Biochemist: The target is a DUF4314 domain-containing protein from Schlesneria, possibly just one domain of it.

Target sequence: MARKKASGGLEGKRIRVRDGVTSPEFADVSFGGWTGVVTEVTGKPPSLKLVIEWDGETLGKMPRDYVTRCESQQLFYQMACLNEADVELLG

Starting binder: QSVKEQLERLERRLNAVIAAFRKLARRRPGDPRVIEGLRRAQILLDLVEYYAEHDPDPEKLAEYTAKRRELQAAARALAAQ

The predicted pose of the binder on its target:
Amino acid sequence: MARKKASGGLEGKRIRVRDGVTSPEFADVSFGGWTGVVTEVTGKPPSLKLVIEWDGETLGKMPRDYVTRCESQQLFYQMACLNEADVELLG
Amino acid sequence: QSVKEQLERLERRLNAVIAAFRKLARRRPGDPRVIEGLRRAQILLDLVEYYAEHDPDPEKLAEYTAKRRELQAAARALAAQ
């Protein structure tokens, strides 16, 4: 099944999170400027969601408190699910 | 925060779990534990989306939160193998 490829081919694309975007889990954690790769596109137009796997640069700068909070709540810190509008493609 | 908002956060968490199982499926094609985990995660996401949109029910929120945690633990255990 070609799972949800209606997004204009965003799967596999590198992205940067737009300034002002915060974690859906922890509103005090800024994701602005984080980079990664879209691994999944889901949802329905016009409200598509992207699962992003953070790259090594982002993992290296990731606040330690964010990682600890994710682990304590059994959440993946290596990935996040954001709205399509929250990111921009890196060329 | 409302039950609806909590179900919407659960949707986001489930999308991450599904992505984790799909990554495992690429590494272990045909593994029945991965196939079953992905199937269960997708069914659970459909249910969570339904209740978030049509009937935010705190009993369903609690039930589905527990199931998401089980699926995430299963994905982590399989990834460690």

Structural biologist: Every structure and binding outcome here is a computer prediction, not a measurement.

Biochemist: Does N15D, in the binder's first helix, reduce affinity for the target?

Structural biologist: Yes, predicted affinity decreases. Asn15 rests against the target's Thr42 and Cys81, whereas the aspartate design has no reliable bound arrangement. Partly burying a charge there is probably costly. The starting design remains the incumbent, our best so far.

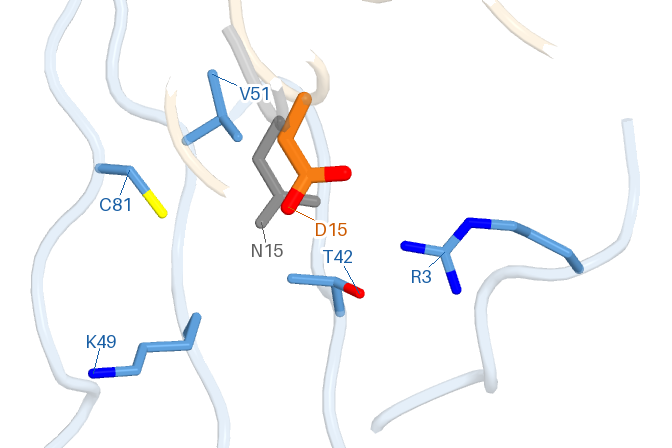
N15D near the target's Thr42 and Cys81, with the old side chain gray, the new one orange and target residues blue. These views use one predicted model apiece and draw its polar contacts as dashes; a bond that most other predictions lack is treated as absent in the text.

Biochemist: Does R13N, in the same helix, tend to improve or spoil binding?

Structural biologist: It is predicted to spoil it. Arg13 lies against the target's Leu75 and forms a salt bridge with Glu25. With asparagine, the binder cannot be placed confidently, plausibly because this residue lacks arginine's reach and charge.

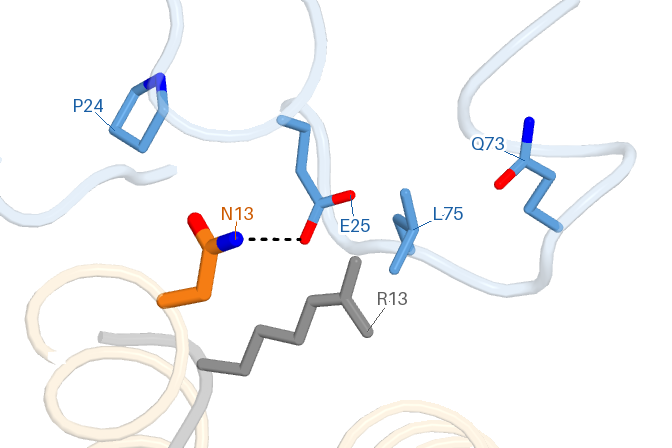
R13N beside the target's Glu25 and Leu75.

Biochemist: Does R22K improve affinity?

Structural biologist: No, computed affinity is steady. Lysine keeps both the contact and the salt bridge that Arg22, farther along the first helix, makes with the target's Glu40. Either positive side chain seems to serve, and arginine stays.

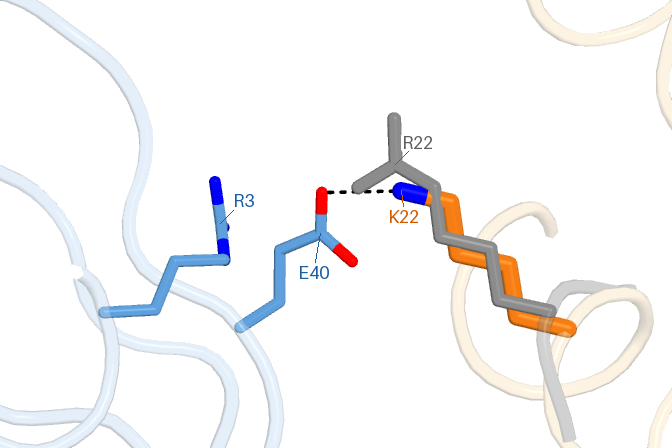
R22K with the target's Arg3 and Glu40.

Biochemist: Does Q72Y, in the third helix, weaken binding?

Structural biologist: No, predicted affinity increases greatly. Gln72 hydrogen-bonds to the backbone of the target's Gln74 and touches Leu75 and Phe76. Tyrosine gives up that bond but lies against all three, and the binder's Ala16 now meets the target's Met79. A broad ring probably covers this partly hydrophobic loop better. This design becomes the incumbent.

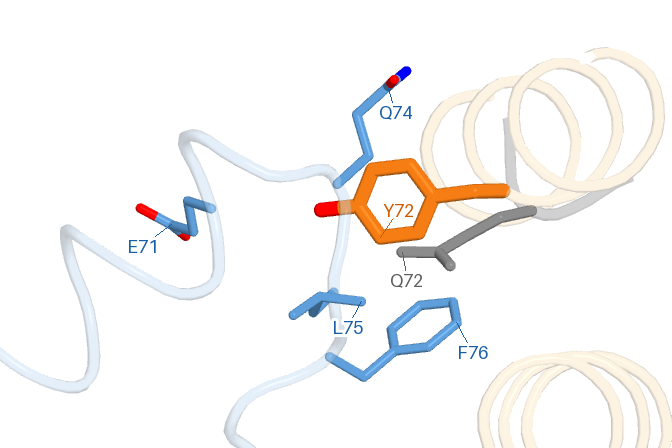
Q72Y at the target's Gln74, Leu75 and Phe76.

Biochemist: Does R22Y help or hurt?

Structural biologist: It hurts, in the prediction. Tyrosine still touches the target's Glu40, but the salt bridge disappears, as does the contact between the binder's Ala16 and the target's Met79. Losing a polar partnership with the glutamate may be the cost. We keep arginine.

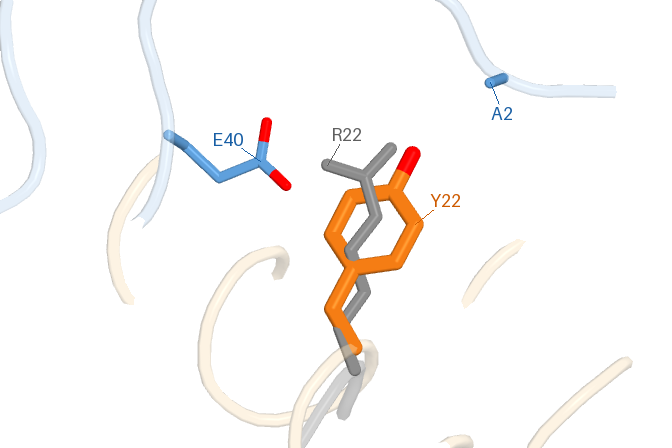
R22Y with the target's Ala2 and Glu40.

Biochemist: Does N15I strengthen binding?

Structural biologist: Yes, modelled affinity improves. In the incumbent, Asn15 touches only the target's Thr42, while isoleucine reaches Cys81 too. Together with the aspartate result, that suggests this patch of strand prefers a nonpolar neighbor. Ile15 joins Tyr72 in the new incumbent.

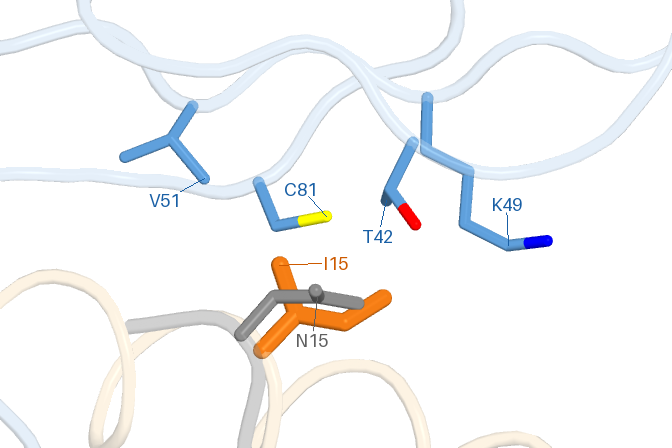
N15I beside the target's Thr42 and Cys81.

Biochemist: Does R9H, early in the first helix, reduce affinity?

Structural biologist: No, predicted affinity seems steady. Arg9 makes a salt bridge with the target's Glu25 and a hydrogen bond to its backbone, whereas histidine only grazes Pro24. Those bonds look dispensable, perhaps because the binder's Arg13 also pairs with Glu25. The incumbent stands.

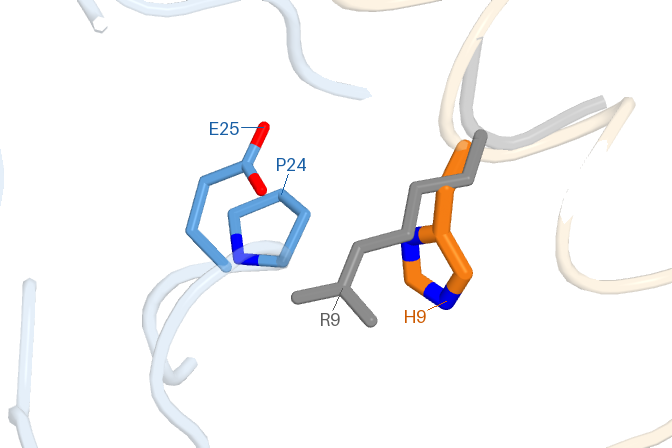
R9H near the target's Pro24 and Glu25.

Biochemist: Do R9A, R69E and Y72Q together improve or spoil binding?

Structural biologist: They spoil it badly in the prediction, leaving no dependable complex. In the incumbent, Arg9 pairs with the target's Glu25, Arg69 in the third helix touches Gln74, and Tyr72 covers Gln74 through Phe76. Losing the ring is a likely contributor, but the blame cannot be divided. None is kept.

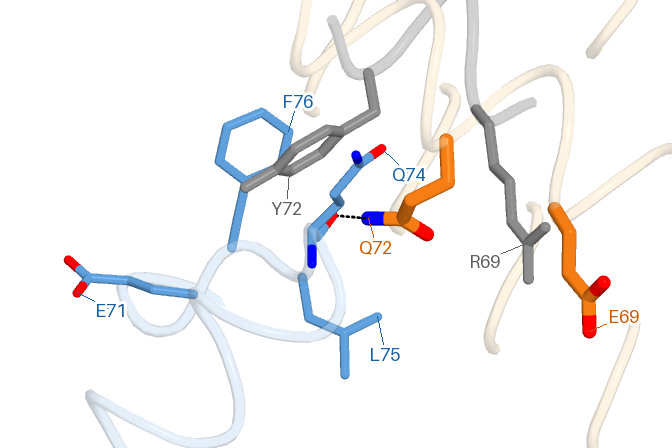
Y72Q and R69E with the target's Gln74, Leu75 and Phe76.

Biochemist: Do R12S, A16V and R69K together improve affinity?

Structural biologist: Yes, computed affinity improves. Ala16, midway along the first helix, only brushes the target's Phe76 and Met79; valine nestles against both, plus Ala80 and Cys81. Ser12 still touches Cys81 but loses arginine's Lys49 contact and its hydrogen bonds to Asn83 and the Cys81 backbone. Lys69 keeps the Gln74 contact.

Elsewhere, the binder's Arg9 trades its backbone hydrogen bond for contact with the target's Pro24, and the binder's Arg76 meets the target's Phe76. Better hydrophobic filling is an attractive explanation, though no mutation can be credited alone. All three enter the incumbent.

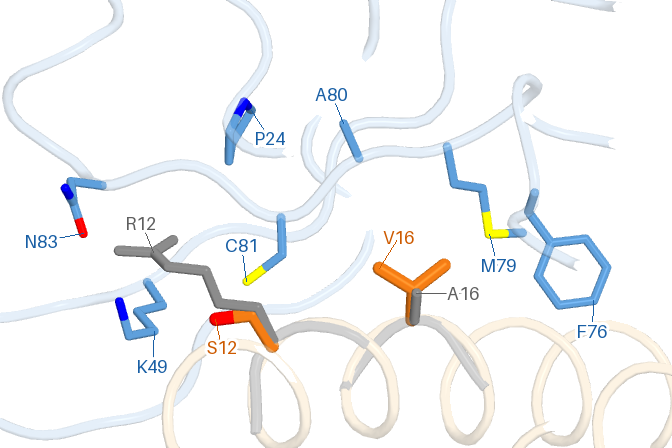
R12S and A16V with the target's Phe76, Met79, Cys81 and Asn83.

Biochemist: Does A19P lower affinity?

Structural biologist: Yes, predicted affinity falls sharply. Proline touches the target's Glu40 and Val51 just as alanine does, but it lacks the backbone NH a helix needs and probably distorts the first helix. The binder's Arg9 also loses its salt bridge, and its Arg76 leaves the target's Phe76. Alanine stays.

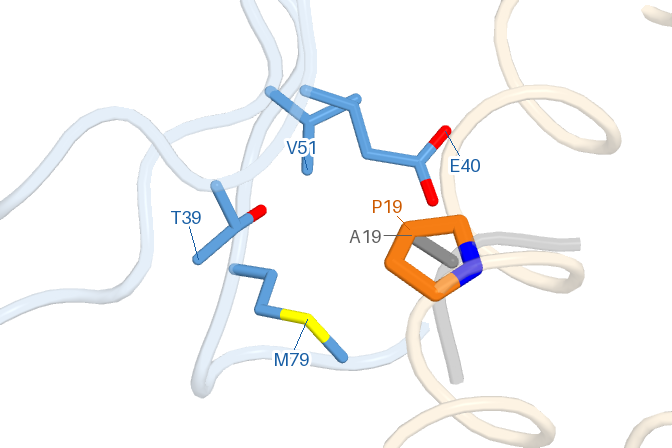
A19P beside the target's Glu40 and Val51.

Biochemist: Do A20G, R22Y and Y72Q together help or harm binding?

Structural biologist: They are expected to harm it greatly. Ala20 touches the target's Phe76, while glycine merely skims Met79 and may loosen the first helix. Tyr22 forfeits the Glu40 salt bridge, and Gln72 offers the same loop residues a smaller surface. The binder's Arg9 and Arg76 lose contacts too. Any of the mutations could contribute, and all are dropped.

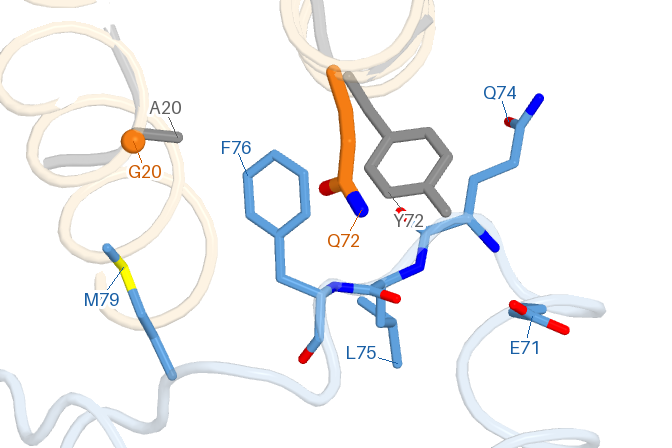
Y72Q and A20G with the target's Gln74, Phe76 and Met79.

Biochemist: Does V16Y raise affinity?

Structural biologist: No, modelled affinity drops steeply. Tyrosine still contacts the target's Met79, Ala80 and Cys81, even hydrogen-bonding to the Cys81 backbone, but loses Phe76. The binder's Arg9 and Ala19 also part from the target's Pro24 and Val51, respectively. The ring seems too bulky for a space that accommodates alanine or valine. Valine remains.

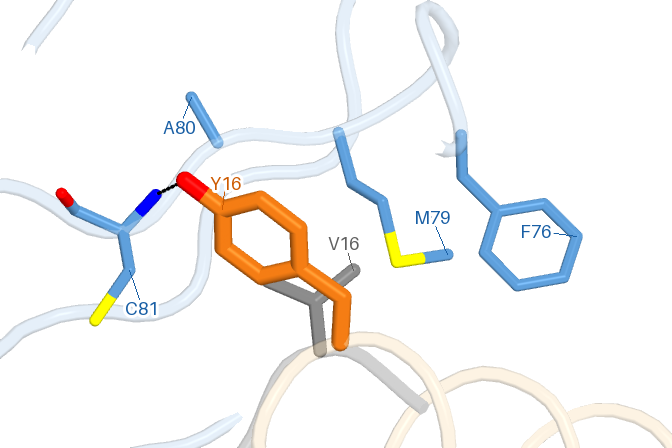
V16Y among the target's Phe76, Met79, Ala80 and Cys81.

Biochemist: Does K23I, late in the first helix, reduce affinity?

Structural biologist: No, computed affinity holds about level. Lysine's salt bridge with the target's Glu53 gives way to a hydrophobic contact with Met79, apparently an even trade. The incumbent keeps lysine.

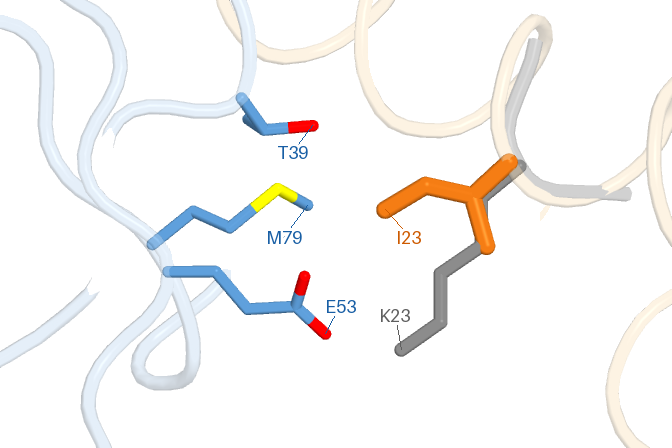
K23I near the target's Glu53 and Met79.

Biochemist: Does R22H tend to improve or spoil binding?

Structural biologist: It seems to do neither in the prediction. Histidine stays against the target's Glu40 and replaces the salt bridge with a hydrogen bond, which tyrosine does not. A polar bond to Glu40 may therefore be enough, charged or otherwise. Arginine is retained.

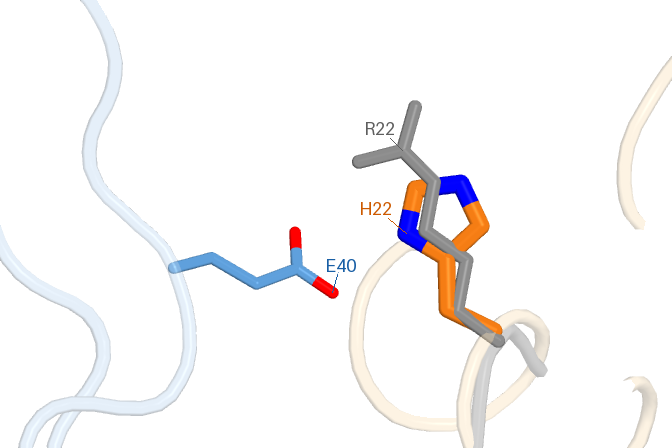
R22H beside the target's Glu40.

Biochemist: Does R68D, in the third helix, improve affinity?

Structural biologist: No, predicted affinity drops a long way. Arg68 hydrogen-bonds to the backbone of the target's Gln73 and Gln74, while aspartate makes no lasting contact. The binder's Arg76 also swaps the target's Phe76 for a salt bridge with Glu71. A long hydrogen-bond donor probably anchors this loop as a short acid cannot, so arginine stays.

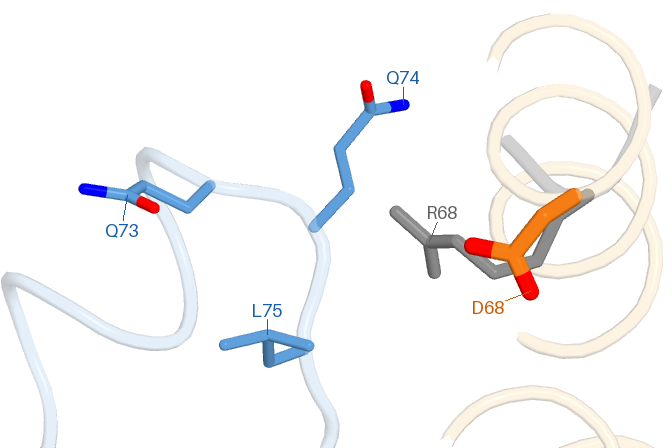
R68D near the target's Gln73 and Gln74.

Biochemist: Does A19T weaken binding?

Structural biologist: No, modelled affinity is about the same. Threonine keeps alanine's contact with the target's Val51 and exchanges Glu40 for Met79. There seems to be room for a slightly larger residue that, unlike proline, preserves helical hydrogen bonding. The incumbent is unchanged.

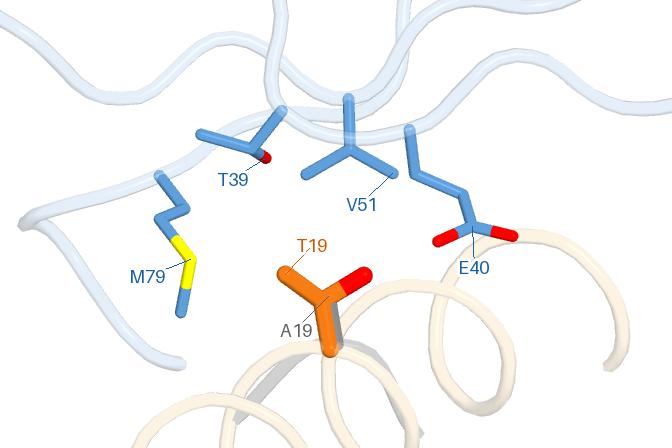
A19T with the target's Glu40, Val51 and Met79.

Biochemist: Do R68T, K69Y and Y72H together help or hurt?

Structural biologist: They are predicted to hurt severely. Thr68 loses arginine's backbone hydrogen bonds and has no stable partner. Tyr69 still touches the target's Gln74, and His72 still meets Gln74, Leu75 and Phe76. New contacts from the binder's Ile15, Ala75 and Arg76 do not compensate. The aspartate result makes losing Arg68 a suspect, but this design cannot isolate it. None is carried forward.

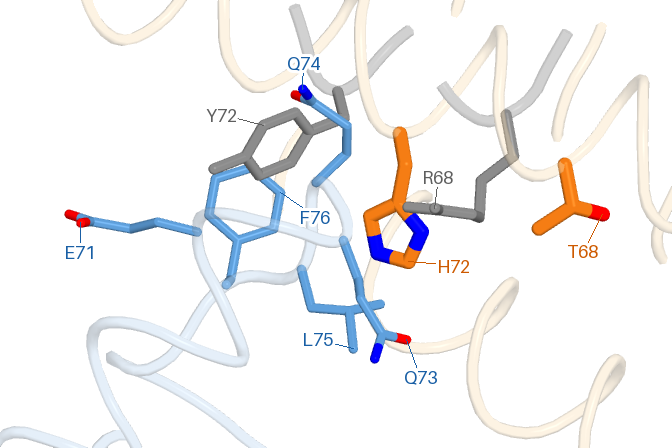
Y72H and R68T with the target's Gln73, Gln74 and Phe76.

Biochemist: Does Y72Q alone improve affinity?

Structural biologist: No, predicted affinity drops. Glutamine touches the target's Gln74, Leu75 and Phe76, as tyrosine does, and adds a hydrogen bond to the Gln74 backbone. The contacts alone don't explain the loss, though the ring's broader surface may matter more than that bond. Tyrosine stays.

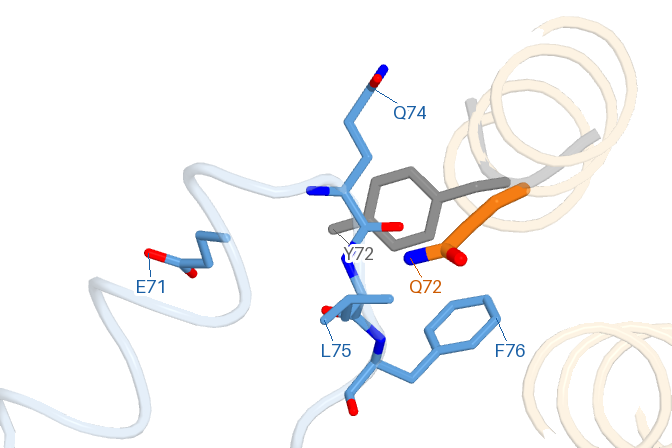
Y72Q at the target's Gln74, Leu75 and Phe76.

Biochemist: Which design is best overall?

Structural biologist: The incumbent, carrying R12S, N15I, A16V, R69K and Q72Y. It is predicted to bind far better than the starting design, with a confidently modelled interface.

Final binder: QSVKEQLERLESRLIVVIAAFRKLARRRPGDPRVIEGLRRAQILLDLVEYYAEHDPDPEKLAEYTAKRKELYAAARALAAQ

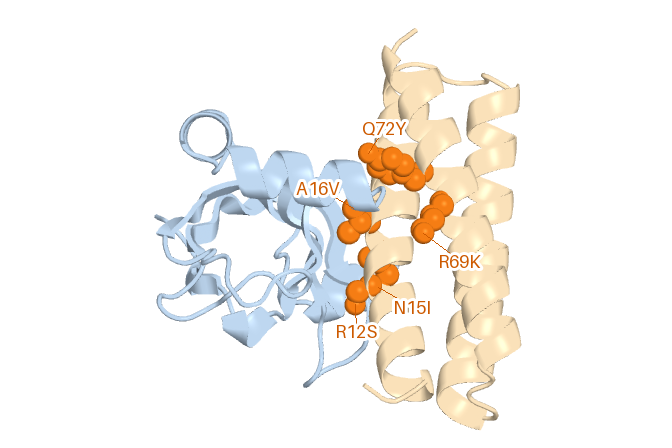
The whole final complex, with the target pale blue, the binder pale orange and side chains that differ from the start as orange spheres.

Biochemist: What does this target want from a binder?

Structural biologist: The predictions favor a first helix that presents compact nonpolar side chains: Ile15 against the target's Thr42 and Cys81, Val16 against Phe76 and Met79 through Cys81, and small residues at binder positions 19 and 20. Flanking these, they favor Arg13 for the target's Glu25, and arginine, lysine or histidine at binder position 22 for Glu40. On the third helix, they favor Arg68 bonding to the backbone of the target's Gln73 and Gln74, with Tyr72 covering Gln74 through Phe76.

Binder positions 9 and 23 look more forgiving, and Ser12 and Lys69 are supported only in combination with Val16. The predictions argue against aspartate at binder positions 15 or 68, asparagine at 13, tyrosine at 16 or 22, proline at 19, and trading the ring at 72 for glutamine.